The target was a putative uracil phosphoribosyltransferase from Prochlorococcus. Its site combined a strand near the N terminus, whose backbone was available for pairing, with neighbouring helices and loops bearing polar and charged side chains. All structures and outcomes here were computed predictions, untested by experiment.

Target sequence: MAMSLKVIVPPHPLIKHWLSILREENTPNILYSTGYEQLGKWLTYEALRDWLPYKKETINTNNGKAEGFFINNDYPIKVIAQMPEGLSLWYGAKEVIPNTTLYLGELPTKIDDNVGVILYSEQIKMKSNPIETLINLKRLGVESNRILLITSICSNKGLNEIAKIFPQQMIYTSCIDEEEDKSNLLKPGIGEPLLRLSTIFSVKN

Starting minibinder, 73 residues: GRRTYVLAAKGEDEEGRLVVLYPQVEAEDDELPEVDLDEYPGYRGVTVYRDDDDDEPVPVRVRSDDDDDDDDD

Here is the predicted structure of the unmutated complex.
């Protein structure tokens, strides 16, 4: 394998559908939240195809023997979700991933050598991206080949920043948006998730 | 000195997924980066970016099996 960052954009029509819902400026907040969760679900489904360890066993059926395929629990999975985007992706993803341990924002103090990590991150942009979390995972002994990074959308500039530091990282995303604006929002982007995911908060006067 | 460039080599896998590789290449300050397309089989487009804040693609020298070293990007 060449030493390069690998970014996979699945062509699945459900991923394209929910991305479009997130892009539409008039999408109500409840539907935007649903769309973010659905995006997490289908991106995870696609990513696990290549990443999820399994084992084969002979099983007994009502009508003879068959070969079974089971998730290999000798390789546990820990999930790290960055707030708020990563948590929104995880809410959909938890419907398709077998039992995992969830960590919100903070890393566990120790990660064993046989553990795979799924990181649900913020959007990958030049000045806002998961590089610090990836550095901290490396300090805990988790190399890029054990990390599955899932994010809603990315920019080329943001991906270039990750490539400089983690040239072996694999990333799944719904789209690569080519440009960032003056405010570091992706173009066309999906707006500001902090605003579009949130309900109106009352401020006590 | 030497300068690092990040490529965005775009292609599709057998299932139609867009796959983008972001490899790094180095070139001397007074030379164009060189890209060997044989290292990226199945990729149809290669765009090169400097590692600074410039958004514009950088011209590259493309290595070819058929001809010598006169080709420009």
């Amino acid at each position: 394998m060449a030493m390069s960052l690998k970014v996979i954009v699945p062509p699945h029509p459900l991923i394209k559908h929910w991305l479009s819902i997130l892009r539409e400026e008039n999408t109500p907040n409840i539907l935007y939240s649903t769309g973010y969760e659905q995006l997490g679900k289908w991106l995870t489904y696609e990513a696990l195809r290549d990443w999820l360890p399994y084992k084969k066993e002979t099983i007994n059926t009502n009508n003879g023997k068959a070969e079974g395929f089971f998730i290999n629990n000798d390789y546990p999975i820990k999930v790290i979700a960055q707030m708020p985007e990563g948590l929104s992706l995880w809410y959909g993803a938890k419907e398709v991933i077998p039992n995992t341990t969830l960590y919100l924002g903070e890393l566990p103090t120790k990660i064993d050598d046989n553990v795979g990590v799924i990181l649900y991150s913020e959007q990958i942009k030049m000045k806002s991206n998961p590089i610090e979390t990836l550095i901290n995972l490396k300090r805990l002994g988790v190399e890029s080949n054990r990390i599955l990074l899932i994010t809603s959308i990315c920019s080329n500039k943001g991906l270039n920043e990750i490539a400089k530091i983690f040239p072996q990282q694999m990333i799944y995303t719904s789209c690569i948006d080519e440009e960032e604006d003056k405010s570091n929002l992706l173009k066309p982007g999906i707006g500001e998730p902090l605003l579009r995911l949130s309900t109106i908060f009352s401020v006590k006067n | 000195g030497r300068r690092t460039y990040v490529l965005a080599a775009k292609g599709e896998d057998e299932e139609g997924r867009l796959v983008v590789l972001y490899p790094q290449v180095e070139a001397e300050d007074d030379e164009l980066p060189e890209v060997d397309l044989d290292e990226y089989p199945g990729y149809r487009g290669v765009t090169v970016y400097r590692d600074d804040d410039d958004d514009e693609p950088v011209p590259v020298r493309v290595r070819s099996d058929d001809d010598d070293d006169d080709d420009d990007d």

The binder's second strand lay along the target's strand, with binder L18, V20 and Y22 making backbone hydrogen bonds to target V9, V7 and L5, respectively. Around this pairing, binder K10, E15, R17 and D55 formed salt bridges with target E178, R49, D50 and K157, in that order. Every mutation was made in the binder, on the current lead.

Round 1 tried V6→A and S64→D, and the ranking was essentially unchanged. Alanine in the first strand still rested against target N160, suggesting that valine's extra bulk added little, while loop position 64 had no lasting contact in either form. Binder Y22 gained packing against target N156, and binder D51 lost a hydrogen bond to target K164. The starting design remained the current lead.

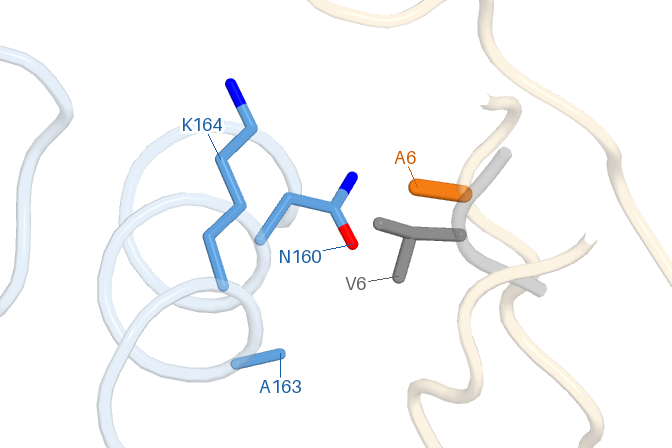
V6→A is shown near target N160, A163 and K164, with the old side chain gray, the new one orange and target residues blue. Only one of the repeated predictions is pictured each time, with dashes for its possible hydrogen bonds; the description keeps to bonds found in a majority of the models.

Round 2 combined V19→P, L21→K and P23→K, and the variant ranked worse. Binder V19 and L21 had leaned on target K6, and binder P23 on target S4; afterwards the binder could not be placed reliably. Proline tends to disrupt strands, and lysines near target K6 could be repelled, so either effect may have contributed.

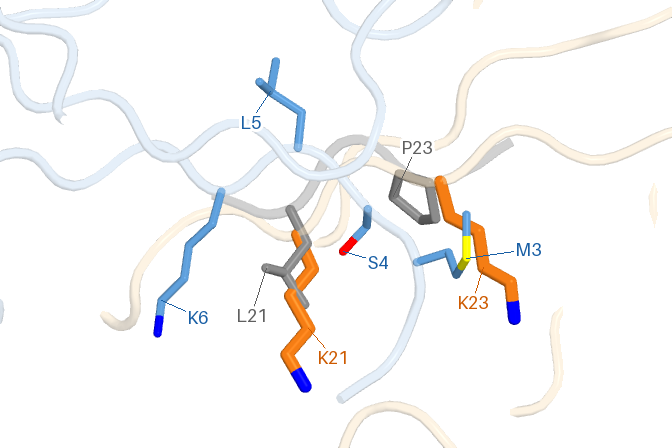
L21→K and P23→K are overlaid on the earlier pose beside target M3, S4, L5 and K6.

With K10→A, V19→K and Y49→W, the round 3 design was predicted to bind worse. Its position on the target was uncertain. Alanine could not sustain the salt bridge to target E178, lysine brought a like charge toward target K6, and tryptophan enlarged a residue that had only grazed target N156, N160 and E178. Their effects could not be separated.

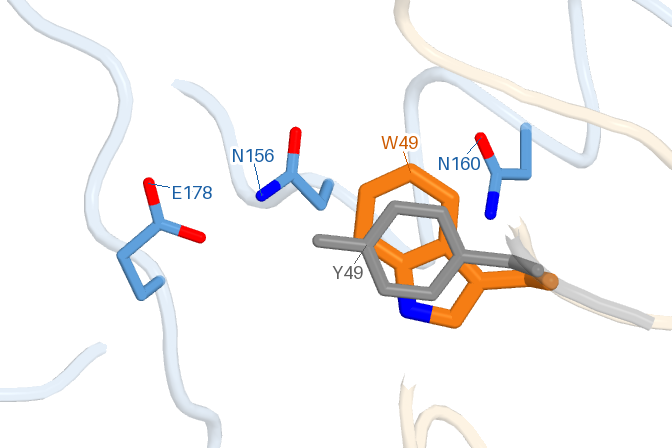
Y49→W is overlaid on the earlier pose near target N156, N160 and E178.

In round 4, V19→M, V20→M and Q24→F were together predicted to be harmful. The two valines had contacted target K6 and I176, and the glutamine had hydrogen-bonded to the backbone of target A163. No dependable arrangement emerged for the variant, perhaps because methionine favors strands less than valine does, or because phenylalanine could not supply that hydrogen bond.

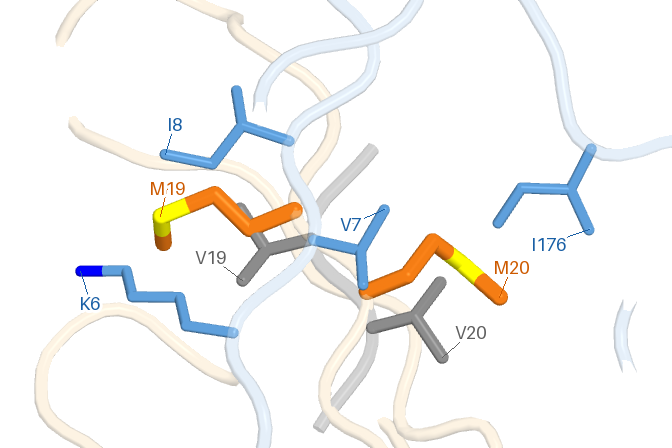
V19→M and V20→M appear with target K6, V7, I8 and I176.

Round 5 introduced V6→R and Q24→M, which proved inferior by the score. The docking was again unresolved. A long, charged arginine may have fitted poorly where valine had met target N160, and methionine lacked the amide that had bonded to target A163.

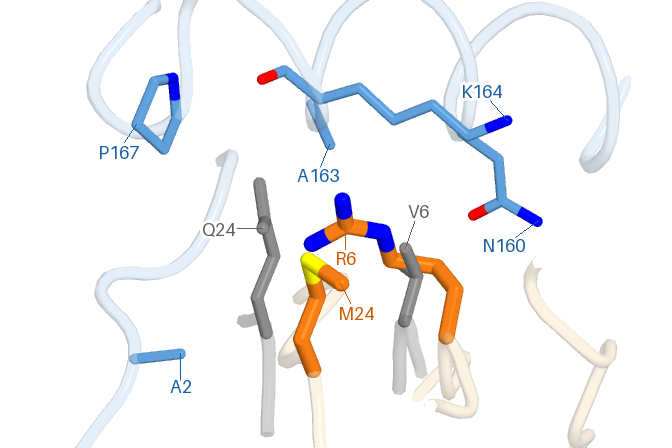
V6→R and Q24→M are drawn with target N160, A163, K164 and P167.

Round 6 made K10→G, Q24→E and Y40→F, and the modelled interface deteriorated. No trustworthy complex was available to inspect. Glycine removed the partner of target E178 and may have loosened the first strand, while a charged glutamate could not donate a hydrogen bond to the backbone of target A163. Binder Y40 had made no consistent contact.

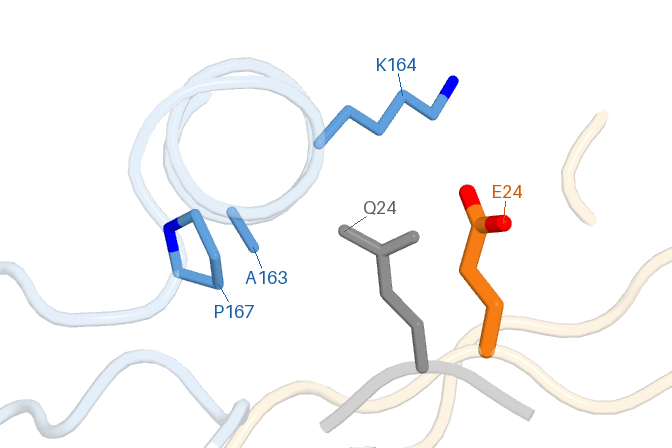
Q24→E is shown beside target A163, K164 and P167.

Round 7 made P23→V, R44→E and D54→L, and the modelled interface improved. The loop aspartate had not engaged the target steadily, but leucine settled against target N156 and N160 on a helix; even polar residues offer surfaces for packing. Valine kept proline's contact with target S4, and position 44 stayed out of the interface. Binder L21 also reached target S4, and binder D51 gained a backbone hydrogen bond to target N160. Added packing and a more regular strand were both plausible causes. All three mutations entered the current lead.

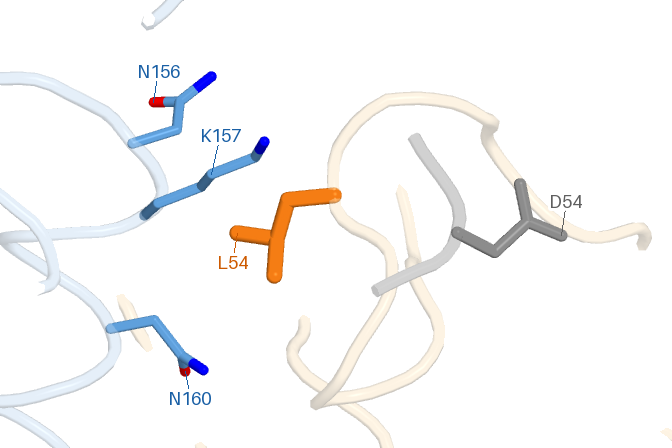
D54→L appears with target N156, K157 and N160, with the old binder overlaid on the new pose.

Round 8 paired E15→L with P41→E, and the design was predicted to bind better. Binder E15 had both lain against target R49 and formed a salt bridge with it. Leucine kept only the packing, and position 41 had no regular partner before or after. Leucine may suit the hydrocarbon stretch of arginine, and exposed salt bridges often contribute little, but the contacts alone did not explain the gain. Both mutations were carried forward.

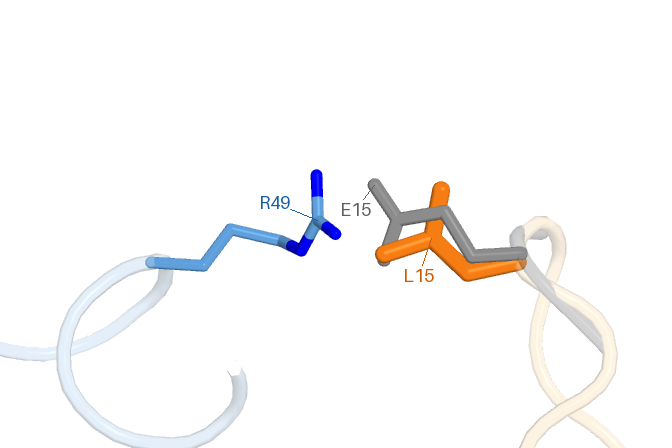
E15→L is shown next to target R49.

Round 9 applied the reversions L15→E and V23→P, and the result ranked far worse. Leucine and valine had contacted target R49 and S4, respectively, and without them the binder had no reliable placement. Because the other mutations from rounds 7 and 8 remained, at least one of these two residues appeared to matter in this background. The current lead kept both.

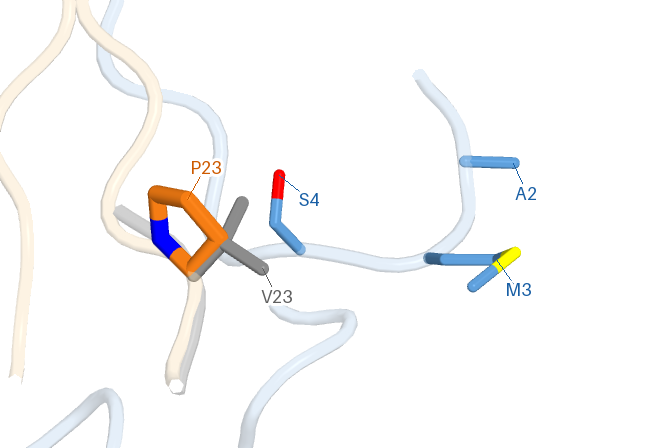
V23→P is drawn with target A2, M3 and S4.

After L21→W and Y22→L in round 10, the modelled interface deteriorated sharply. Tryptophan preserved the contacts with target S4 and K6. Leucine at position 22 retained the backbone pairing and still touched target L5 and L159, but lost tyrosine's packing against target V7 and its hydrogen bond to target N156. This pointed to tyrosine's reach and hydroxyl, although a cost from tryptophan could not be excluded.

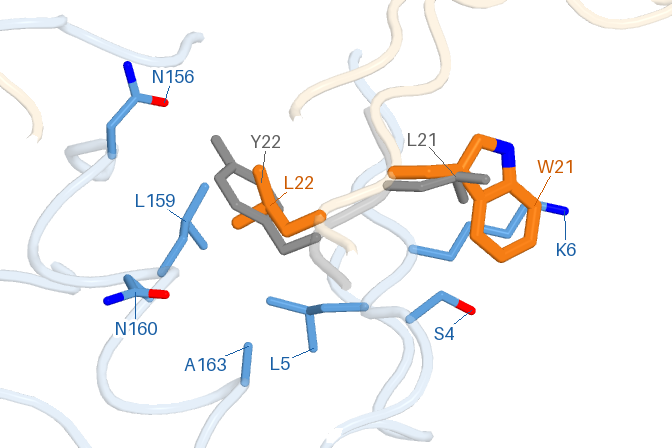
L21→W and Y22→L appear among target S4, L5, K6, N156 and L159.

Round 11 tested V20→G and Q24→M, a pair that was far inferior by the score. Glycine maintained the backbone hydrogen bond to target V7 but had no side chain to meet target I176. Methionine stayed against target K164 while giving up the hydrogen bond that glutamine by then made to target N160. Either loss, or glycine's flexibility, may have outweighed a new contact between binder Y22 and target N156.

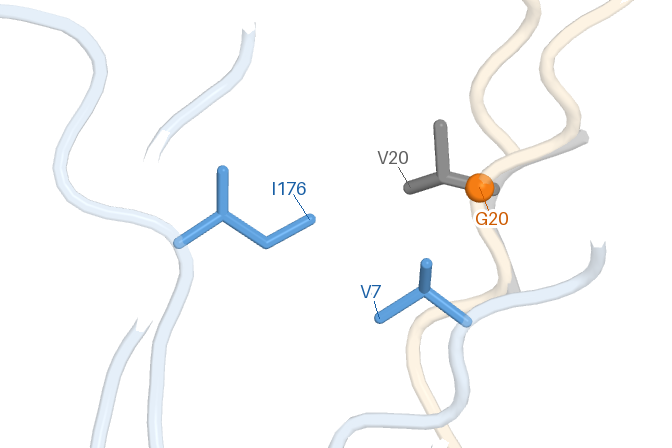
V20→G is shown with target V7 and I176.

The round 12 mutations, R17→K and L54→A, were predicted to be very harmful. Lysine still lay across target I8, P10 and P11, near the like charge of target R49, but lost the salt bridge to target D50. Positive charge alone seemed unable to replace arginine's longer, forked tip. Alanine touched only target K157, whereas leucine had also covered target N156 and N160, so either mutation could have been responsible.

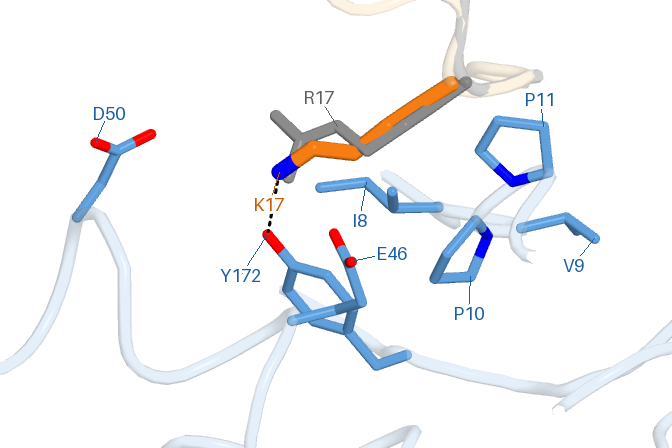
R17→K is drawn with target I8, P10, P11, E46 and D50.

Round 13 brought A8→I and K10→R, which proved superior by the score. In the first strand, isoleucine just brushed target N156, where alanine had made no stable contact, and arginine preserved the salt bridge to target E178. Binder Y22 gained packing against target N156, while binder D55 lost its salt bridge to target K157. Isoleucine may have steadied the strand, though these small shifts offered no clear explanation. This variant became the current lead.

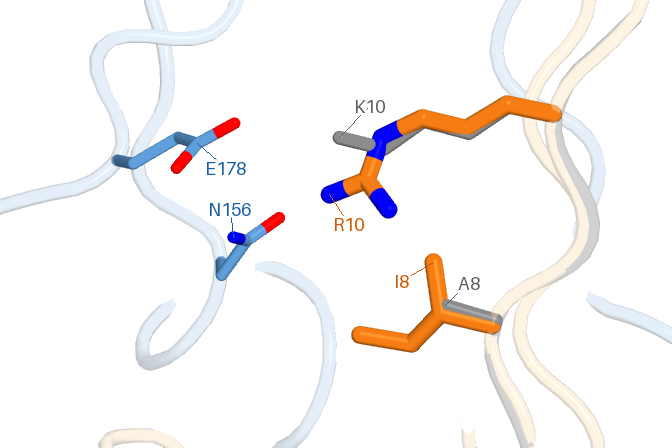
A8→I and K10→R appear beside target N156 and E178.

With V19→L and L21→R in round 14, the design ranked worse. Position 19 still contacted target K6. Arginine at position 21 added a hydrogen bond to target S4 but gave up the packing against target K6, possibly through charge repulsion. New links from binder R17 to target E46 and from binder D51 to target K164 evidently did not compensate.

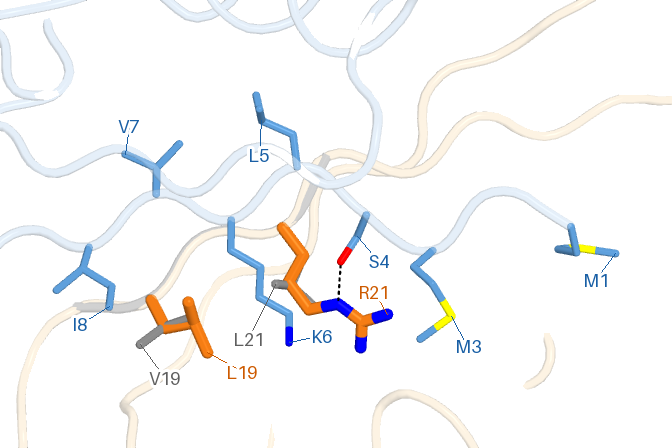
V19→L and L21→R are shown along target S4, L5, K6, V7 and I8.

Round 15 combined V20→K, L21→I and Y22→Q, and predicted binding was far worse. The variant found no well-defined position on the target. Lysine put a charge where valine had met hydrophobic target I176, and glutamine removed the ring that had covered target L5, V7 and L159. Both seemed likelier causes than the conservative isoleucine beside target S4 and K6, but none was tested alone.

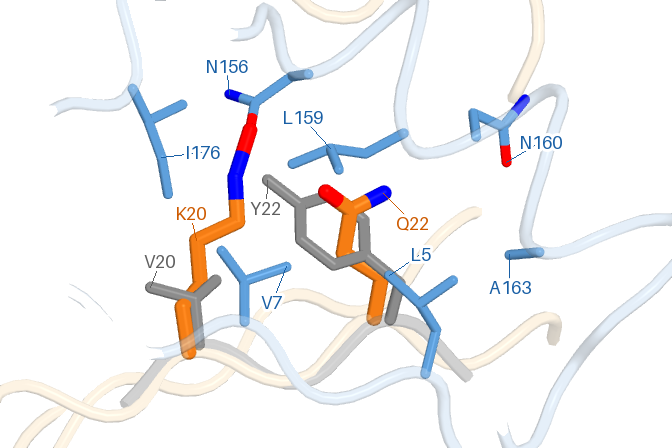
V20→K and Y22→Q are drawn with target L5, V7, N156, L159 and I176.

Round 16 tried R17→L and L54→K, and the modelled interface deteriorated greatly. The complex was too uncertain to assign new contacts. Leucine could not reproduce arginine's salt bridge to target D50, and lysine placed a positive charge where binder L54 had rested on target N156 and K157. As in round 12, the two positions changed together, leaving their individual importance unresolved.

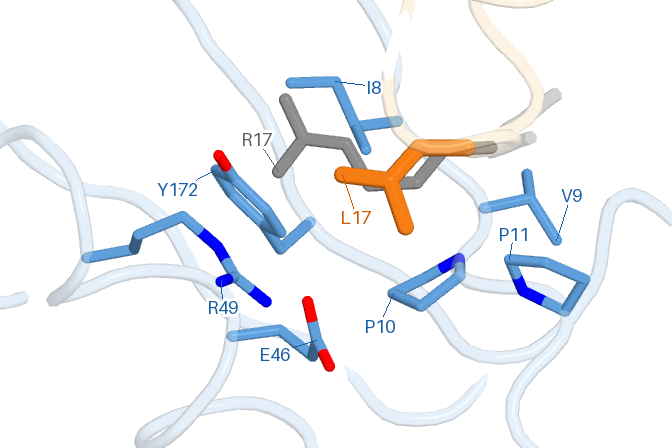
R17→L appears with target I8, P10, P11, E46 and R49.

The best design was the one from round 13, which ranked far better than the start and had a confidently predicted interface. It carried A8→I, K10→R, E15→L, P23→V, P41→E, R44→E and D54→L.

Final sequence: GRRTYVLIARGEDELGRLVVLYVQVEAEDDELPEVDLDEYEGYEGVTVYRDDDLDEPVPVRVRSDDDDDDDDD

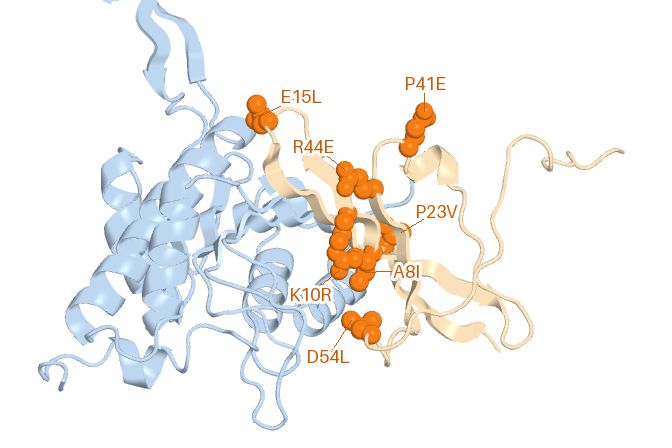
The final complex is shown with the target pale blue, the binder pale orange and side chains that differ from the start as orange spheres.

Overall, the predictions favored a binder strand paired to target V9, V7 and L5 through binder L18, V20 and Y22. Valine at position 20 supplied a compact hydrophobic partner for target I176, and tyrosine at 22 combined packing on target L5, V7 and L159 with a hydrogen bond to target N156. Aliphatic binder residues at 19, 21 and 23 suited target K6 and S4. Around this core, the preferred binder had arginines at 10 and 17 for target E178 and D50, leucine at 15 against target R49, leucine at 54 against target N156 and K157, and polar Q24 and D51 by target N160 and K164.

Since mutations always came in groups, the cautions remained inferences. The predictions argued against proline or glycine in the pairing strand, positive charges beside target K6 or K157, smaller or charged replacements for binder V20 and Y22, and giving up the polar interactions of binder R17 and Q24.